# A nanobody against gamma-glutamylcyclotransferase

The target is gamma-glutamylcyclotransferase from Bacteroidota, possibly a single domain of it.

Target sequence: MNLFVYGTLRNTYDNPMAQLLRQNARLIGHGYIPGRLFDLGWYPGATYEPDSQYRVWGDVFELSDESILKQLDDYEGIDNHPDDEYVRRDVPVQMEQEQVRCQMYVFLKADGQQILIESGNYLSK

Starting nanobody, numbered sequentially like the target: EVQLVESGGGLVQPGGSLRLSCAASGFTVRYYPMAWYRQAPGKGRELVAGIAPSSYTYYADSVKGRFTISRDNAKNTLYLQMNSLRPEDTAVYYCAALTDNTNAGDDENYYWGQGTLVTVSS

Modelled complex:
């Protein structure tokens, strides 16, 4: 099971959930998806848009145990509610030589008013 | 109608603690970004701490390790626990909500409370 992270869970962050991810997963590389990355003030949100000219860049982790997904879902506030900020989806991530199927927390509230991070890379925004 | 009502401010000695509360009505705090800002006399308004619907928390460098933002979804209330207070923490503290999913850096896109004064002085 692979996880694609584009924001505050990326390998360079030291928050408690990013640390928990690194303790329970192996960084296997970097990749991108077609979509838009938005600056939400102090955290990001990204869409998955197969036809987008924009790319969202991130880290790919191989999870040692799928049980960590429950903790990540709780952290990301996945309630299965219409007002949820994110949904977790299976998406194809383009890595250097191949596409890899990953779980991704997809931002649901893009309405045209958010600041686009044109680089698609939260680490160099 | 959206309303944010802050309470818990007051006078405290350096090294003391205060807990600020922000009671929200007109929306559900669980699903929206919420924040505490502060404004010292003669200064601009600055972001102190934020909490995302995802429970991700942000802190300004000046308050990391001393302040804790939290929310109680059952009470529809946002909190700021302020420990190890310093004179430079003296300010009016404002609760803010970004209820229209607009740019968090644009004050026109926030709902604001009236503020609560925190004075840190011997």
């Amino acid at each position: 099971m692979n996880l694609f992270v584009y924001g505050t869970l990326r390998n360079t962050y030291d928050n408690p959930m990013a640390q928990l991810l690194r303790q329970n997963a192996r960084l296997i590389g970097h990749g991108y998806i077609p979509g838009r990355l938005f600056d939400l003030g102090w955290y990001p949100g990204a869409t998955y848009e197969p036809d987008s000219q924009y790319r969202v860049w991130g880290d790919v982790f191989e999870l040692s145990d799928e049980s960590i997904l429950k903790q990540l879902d709780d952290y990301e506030g996945i309630d299965n509610h219409p007002d949820d900020e994110y949904v977790r989806r299976d998406v194809p991530v383009q890595m250097e030589q191949e596409q890899v199927r990953c779980q991704m927390y997809v931002f649901l509230k893009a309405d045209g008013q958010q600041i686009l991070i044109e680089s698609g890379n939260y680490l160099s925004k | 109608e959206v309303q944010l009502v802050e309470s818990g401010g007051g006078l405290v000695q350096p090294g003391g603690s205060l807990r600020l509360s922000c009671a929200a009505s007109g929306f559900t705090v669980r699903y929206y970004p919420m924040a505490w800002y502060r404004q010292a006399p003669g200064k601009g308004r600055e972001l102190v701490a934020g909490i995302a619907p995802s429970s991700y928390t942000y802190y300004a460098d000046s308050v990391k390790g001393r302040f804790t933002i939290s929310r109680d979804n059952a009470k529809n209330t946002l909190y700021l626990q302020m420990n190890s207070l310093r004179p430079e923490d003296t300010a009016v503290y404002y609760c803010a909500a970004l209820t229209d999913n607009t740019n968090a850096g644009d004050d026109e896109n926030y709902y604001w409370g009236q503020g609560t004064l925190v004075t840190v002085s011997s």

All structures and outcomes here are computed predictions, with no laboratory measurement behind them.

## CDR1 and CDR2 around target Trp42 and Asp79

The first mutant is A35F/G50V/Y56L. Ala35 in CDR1 rests on target Trp42, which Gly50 in CDR2 grazes, while Tyr56 in CDR2 meets target Thr8, Trp42 and Tyr43. With the starting design as the baseline, the set lowers predicted affinity. No reliable pose emerges to explain why.

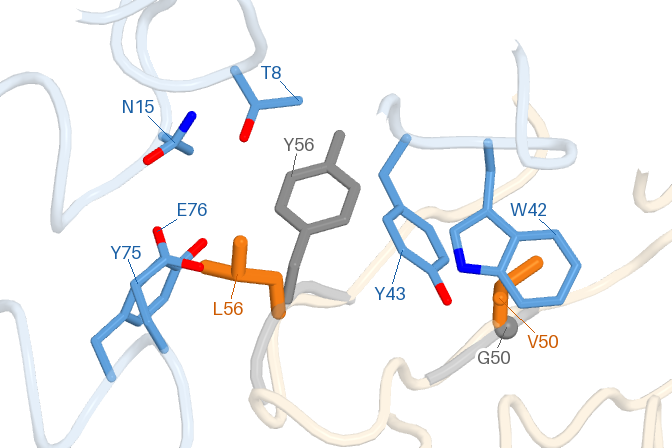
Y56L and G50V laid onto the earlier pose near target Trp42 and Tyr43, with old side chains gray, new ones orange and target residues blue. The close-ups each come from a single predicted structure, whose polar contacts are dashed; some don't hold up in repeat predictions, and the text doesn't count them.

R30Y replaces a CDR1 arginine that forms a salt bridge with target Asp79. Predicted binding suffers. The tyrosine cannot be placed with confidence, but losing the charge pair is a likely cause.

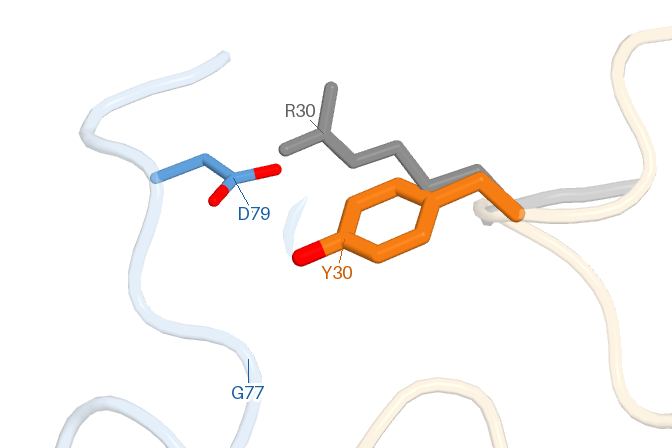
R30Y laid onto the earlier pose beside target Gly77 and Asp79.

Ala52 in CDR2 lies against target Tyr43. Where A52P is made, modelled affinity climbs, and this mutant becomes the running best. Proline touches target Trp42 as well as Tyr43, probably offering both rings more nonpolar surface while stiffening the loop.

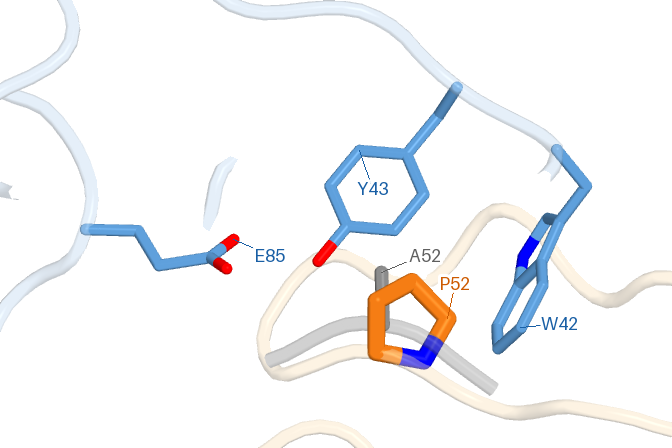
A52P with target Trp42 and Tyr43.

S55M alters a CDR2 serine that leans on target Tyr75 and shares a backbone hydrogen bond with it. The variant is predicted to perform on par with the running best and is not kept. Both contacts survive, as suits a bond that needs no side chain. Binder Ala104 gains contacts with target Leu40 and Trp42, without evident benefit.

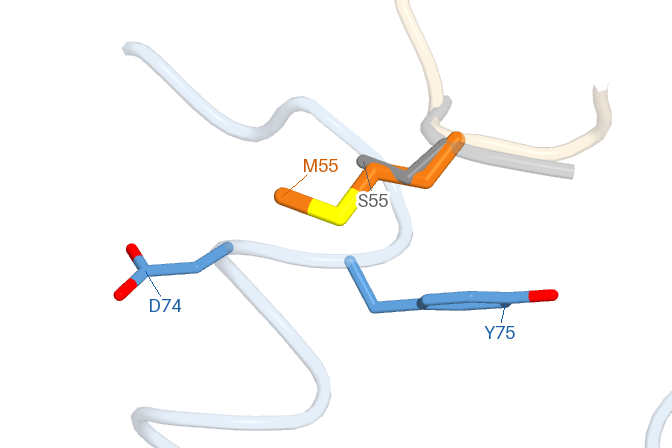
S55M with target Asp74 and Tyr75.

In Y31L/G50A/Y56W, the original Tyr31 of CDR1 hydrogen-bonds to target Asp79, lies against His81 and Asp83, and has a backbone bond to Lys109. Gly50 grazes target Trp42, and Tyr56 now meets target Thr8, Asn15, Trp42 and Tyr75. Relative to the running best, the set sharply lowers computed affinity. The pose is uncertain, though leucine's lack of a hydroxyl may contribute.

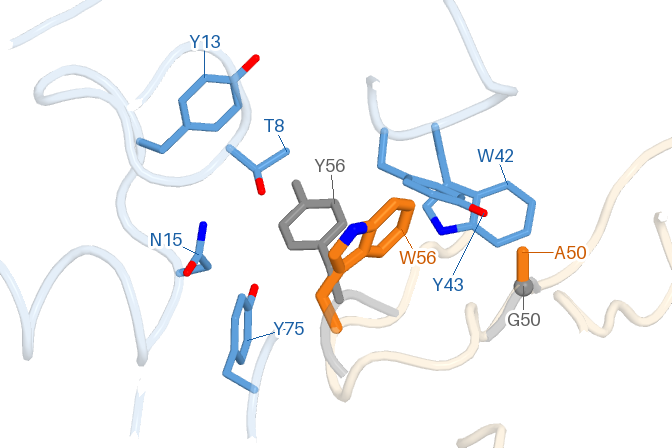
Y56W and G50A laid onto the earlier pose near target Trp42 and Tyr75.

## The CDR3 edge and the neighbouring loops

A104V enlarges a CDR3 alanine that only brushes target Ile115. Predicted binding is essentially unaffected, so alanine stays. Valine reaches target Gly41, apparently too small a gain to matter alone.

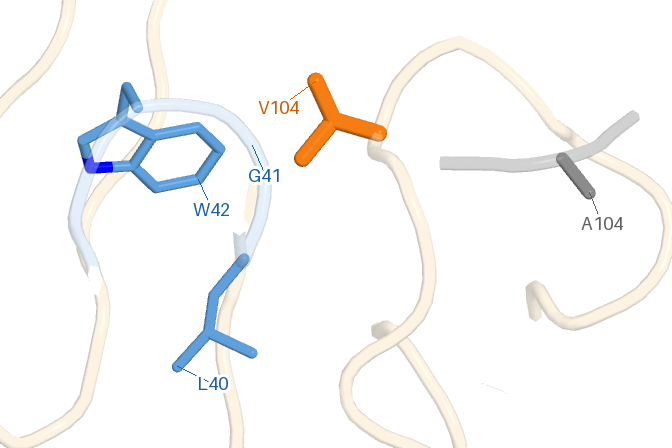
A104V near target Leu40 and Gly41, with the old binder laid onto the new pose.

R30S/Y31R/P52A changes both partners of target Asp79 and the proline on target Trp42 and Tyr43. With these replacements, expected affinity falls steeply, leaving no dependable pose. Reversing the helpful proline probably costs something, and an arginine moved one position along need not recover the salt bridge.

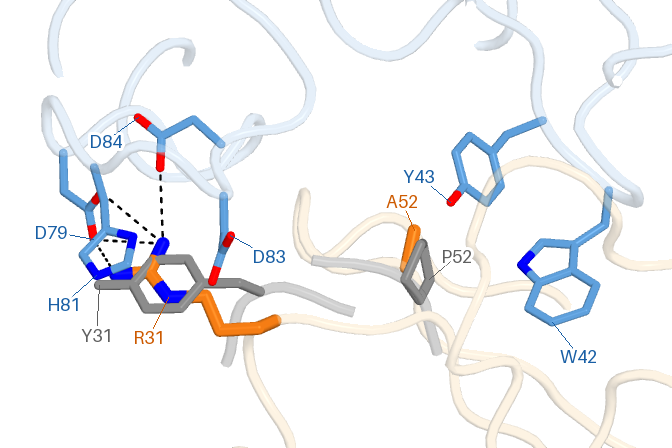
Y31R and P52A with target Trp42, Tyr43, Asp79 and Asp83.

Y31W/Y56L/N109Q exchanges the tyrosines facing target Asp79 and Trp42, plus a CDR3 asparagine that skims target Gln113. The variant is predicted to perform far worse than the running best. Its pose is unresolved, but neither tyrosine's replacement retains the pairing of ring and hydroxyl, which may matter.

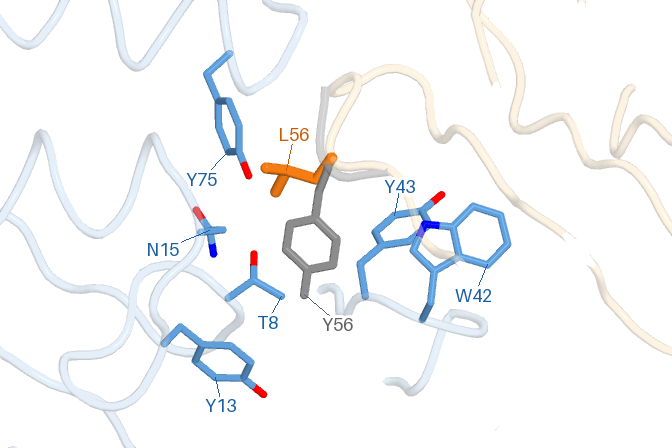
Y56L laid onto the earlier pose near target Thr8, Trp42 and Tyr75.

P33Y replaces a CDR1 proline in faint contact with target Tyr43 and Glu85. Against the running best, it greatly lowers modelled affinity. No trustworthy pose results; tyrosine may simply be too large for the space.

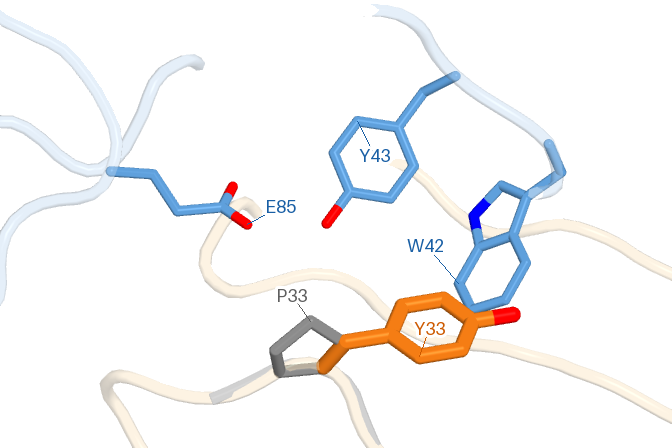
P33Y laid onto the earlier pose near target Trp42, Tyr43 and Glu85.

G50F/N103I changes two light contacts: Gly50 with target Trp42, and Asn103 of CDR3 with target Asp39, Leu40 and Ile115. Computed binding suffers badly, and the binder cannot be placed reliably. Crowding by phenylalanine is plausible, though the two effects cannot be separated.

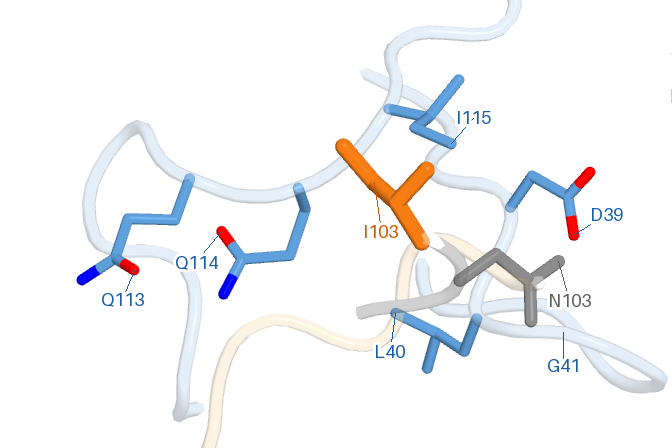
N103I laid onto the earlier pose near target Asp39, Leu40 and Ile115.

S55G/N103G removes the side chains of the serine on target Tyr75 and that same asparagine. Where both become glycine, predicted affinity slips. The pose is uncertain, and more flexible loops may cost more to order on binding.

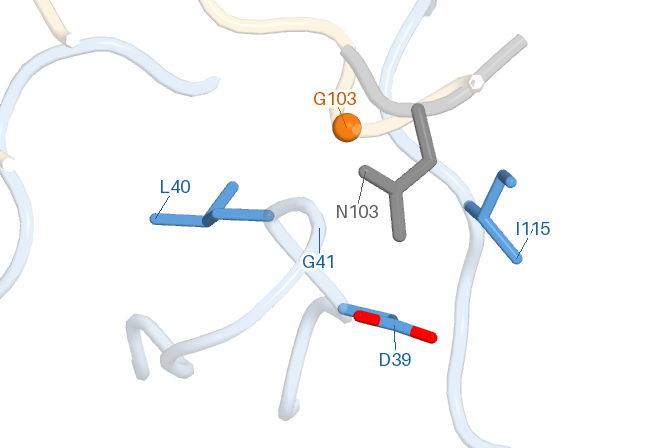
N103G with target Asp39, Leu40 and Ile115.

A104P again replaces the alanine near target Ile115. The variant is expected to perform worse than the running best. Proline settles against target Leu40, which does not explain the loss; its restricted backbone may suit this loop poorly.

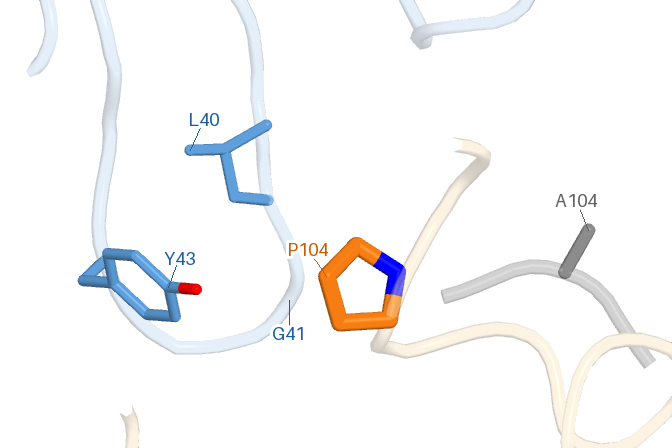
A104P near target Leu40 and Gly41, with the old binder laid onto the new pose.

## CDR3 between target Glu85 and Trp42

In T102Y/D106N, both in CDR3, the original Thr102 touches target Gln113 and Asp106 has no steady partner. With the running best as the baseline, the pair raises predicted affinity and is carried forward. Tyr102 hydrogen-bonds to target Glu85 and lies against its neighbours Phe107, Lys109 and Gln114, while binder Asn101 picks up target Gln113. Asn106 has no steady partner either. The contacts suggest that tyrosine suits this mixed polar and nonpolar patch, but removing a negative charge may also help against an acidic target.

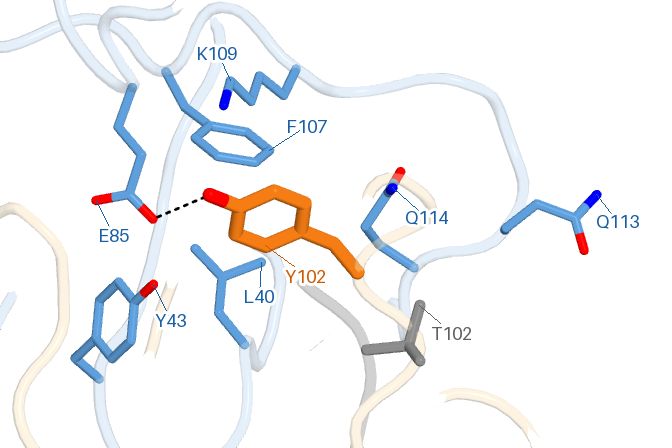
T102Y with target Glu85, Phe107, Lys109 and Gln114.

N101D/Y102T reverts that tyrosine and changes Asn101, which touches target Gln113 and has a backbone bond to Gln114. Modelled binding suffers heavily. Thr102 returns to target Gln113, while Asp101 keeps the backbone bond and meets target Phe107 and Lys109, close to Glu85. Repulsion between the carboxylates probably compounds the loss of the ring.

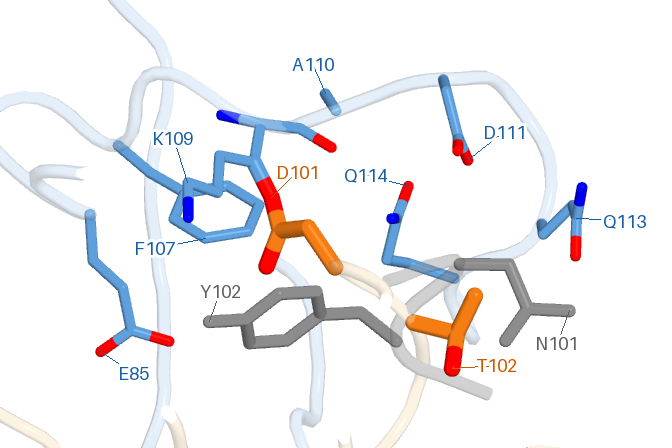
Y102T and N101D with target Glu85, Phe107, Lys109 and Gln113.

P33V/A104V/G105L changes Pro33, lightly touching target Tyr43 and Glu85; Ala104, now on target Leu40; and Gly105 of CDR3, skimming target Ile115. Where all three are made, computed affinity climbs, giving a new running best. Val33 meets target Trp42, Val104 spans target Leu40, Gly41 and Trp42, and Leu105 covers target Gly41. Binder Tyr56 trades its packing against target Thr8, Asn15 and Trp42 for Tyr43 and Glu76. Broader nonpolar cover is the likely benefit, although no single replacement can be credited, and A104V alone was neutral earlier.

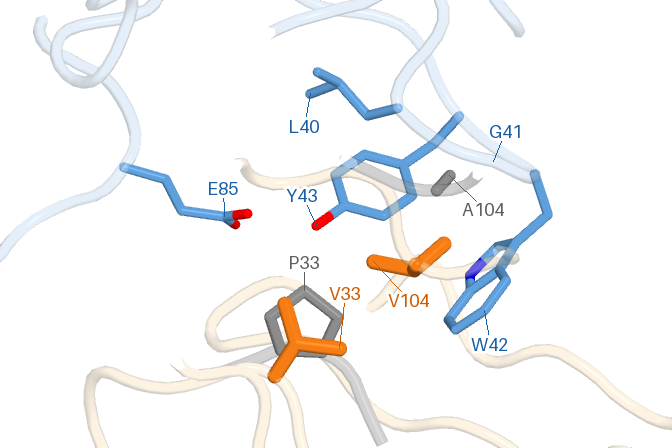
A104V and P33V with target Leu40, Gly41 and Trp42.

## The acidic rim and the surroundings of target Trp42

S54Y/Y102V alters Ser54 of CDR2, which touches target Glu76 and has a backbone bond to Glu85, along with the tyrosine bonded to that same Glu85. The variant is predicted to perform far worse than the running best. No pose is convincing, but valine lacks tyrosine's reach and hydroxyl, and a ring at position 54 may crowd the site.

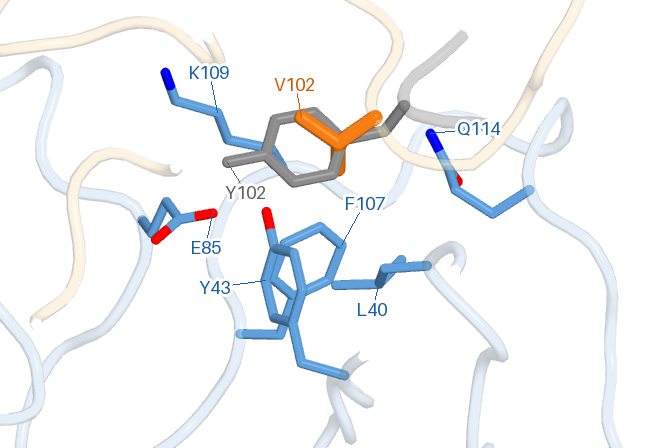
Y102V laid onto the earlier pose near target Glu85 and Phe107.

R30S/Y31R/P52R replaces Arg30, now bonded to the backbone of target Gly77; Tyr31, bonded to target Asp79; and Pro52, on target Tyr43. Compared with the running best, the set greatly lowers expected affinity. The pose is unresolved, but positive charge seems a poor substitute for fit, even near acidic residues.

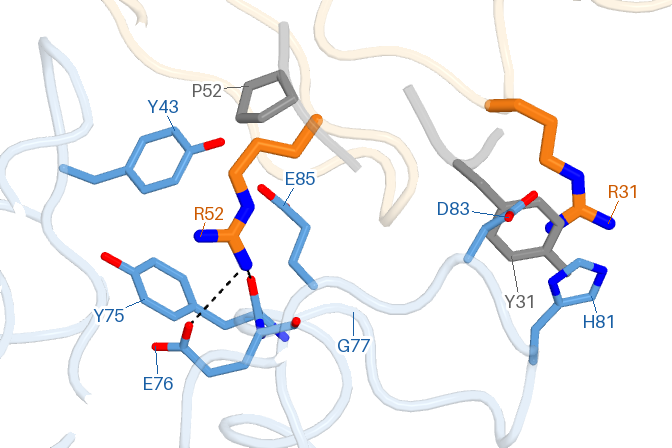
P52R and Y31R with target Tyr43, Glu76, His81 and Asp83.

In G50Q/Y58N/N103S, the original Gly50 grazes target Trp42, Tyr58 of CDR2 rests on it, and Asn103 meets target Ile115. Predicted binding suffers severely. Gln50 and Asn58 both touch the tryptophan and Ser103 brushes target Gln113, but the pose shifts. Binder Val33 and framework Leu47 lose target Trp42, and Tyr102 loses target Gln114, suggesting that the new contacts displace a better arrangement.

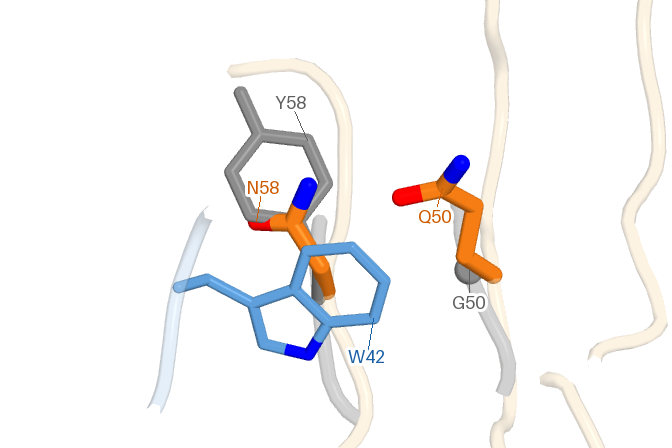
G50Q and Y58N with target Trp42.

## The interface as a whole

The overall best design carries P33V/A52P/T102Y/A104V/G105L/D106N. It is predicted to bind far better than the start, with moderate confidence in the modelled interface.

Final sequence: EVQLVESGGGLVQPGGSLRLSCAASGFTVRYYVMAWYRQAPGKGRELVAGIPPSSYTYYADSVKGRFTISRDNAKNTLYLQMNSLRPEDTAVYYCAALTDNYNVLNDENYYWGQGTLVTVSS

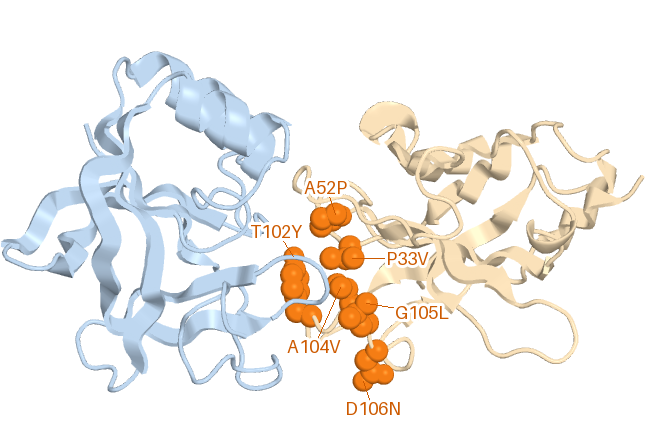
The final complex, with the target pale blue, the binder pale orange and side chains that differ from the start as orange spheres.

The predictions favor a nonpolar cradle for target Leu40 through Tyr43, built from binder Val33, Leu47, Pro52, Tyr56, Tyr58, Val104 and Leu105. Among the retained replacements, only the proline shows its benefit in isolation. Along the acidic rim, they favor arginine at binder position 30 and tyrosines at 31, 56 and 102, which combine packing with hydrogen bonds to target Asp79, Glu76 and Glu85 respectively. Position 55 bonds through its backbone and accepts serine or methionine.

They disfavor tyrosine at binder positions 30 and 33, and proline at 104. Less certainly, because the evidence comes from combined replacements, they argue for keeping Gly50 and Asn103, and against glycine at 55 or a negative charge at 101, beside target Glu85.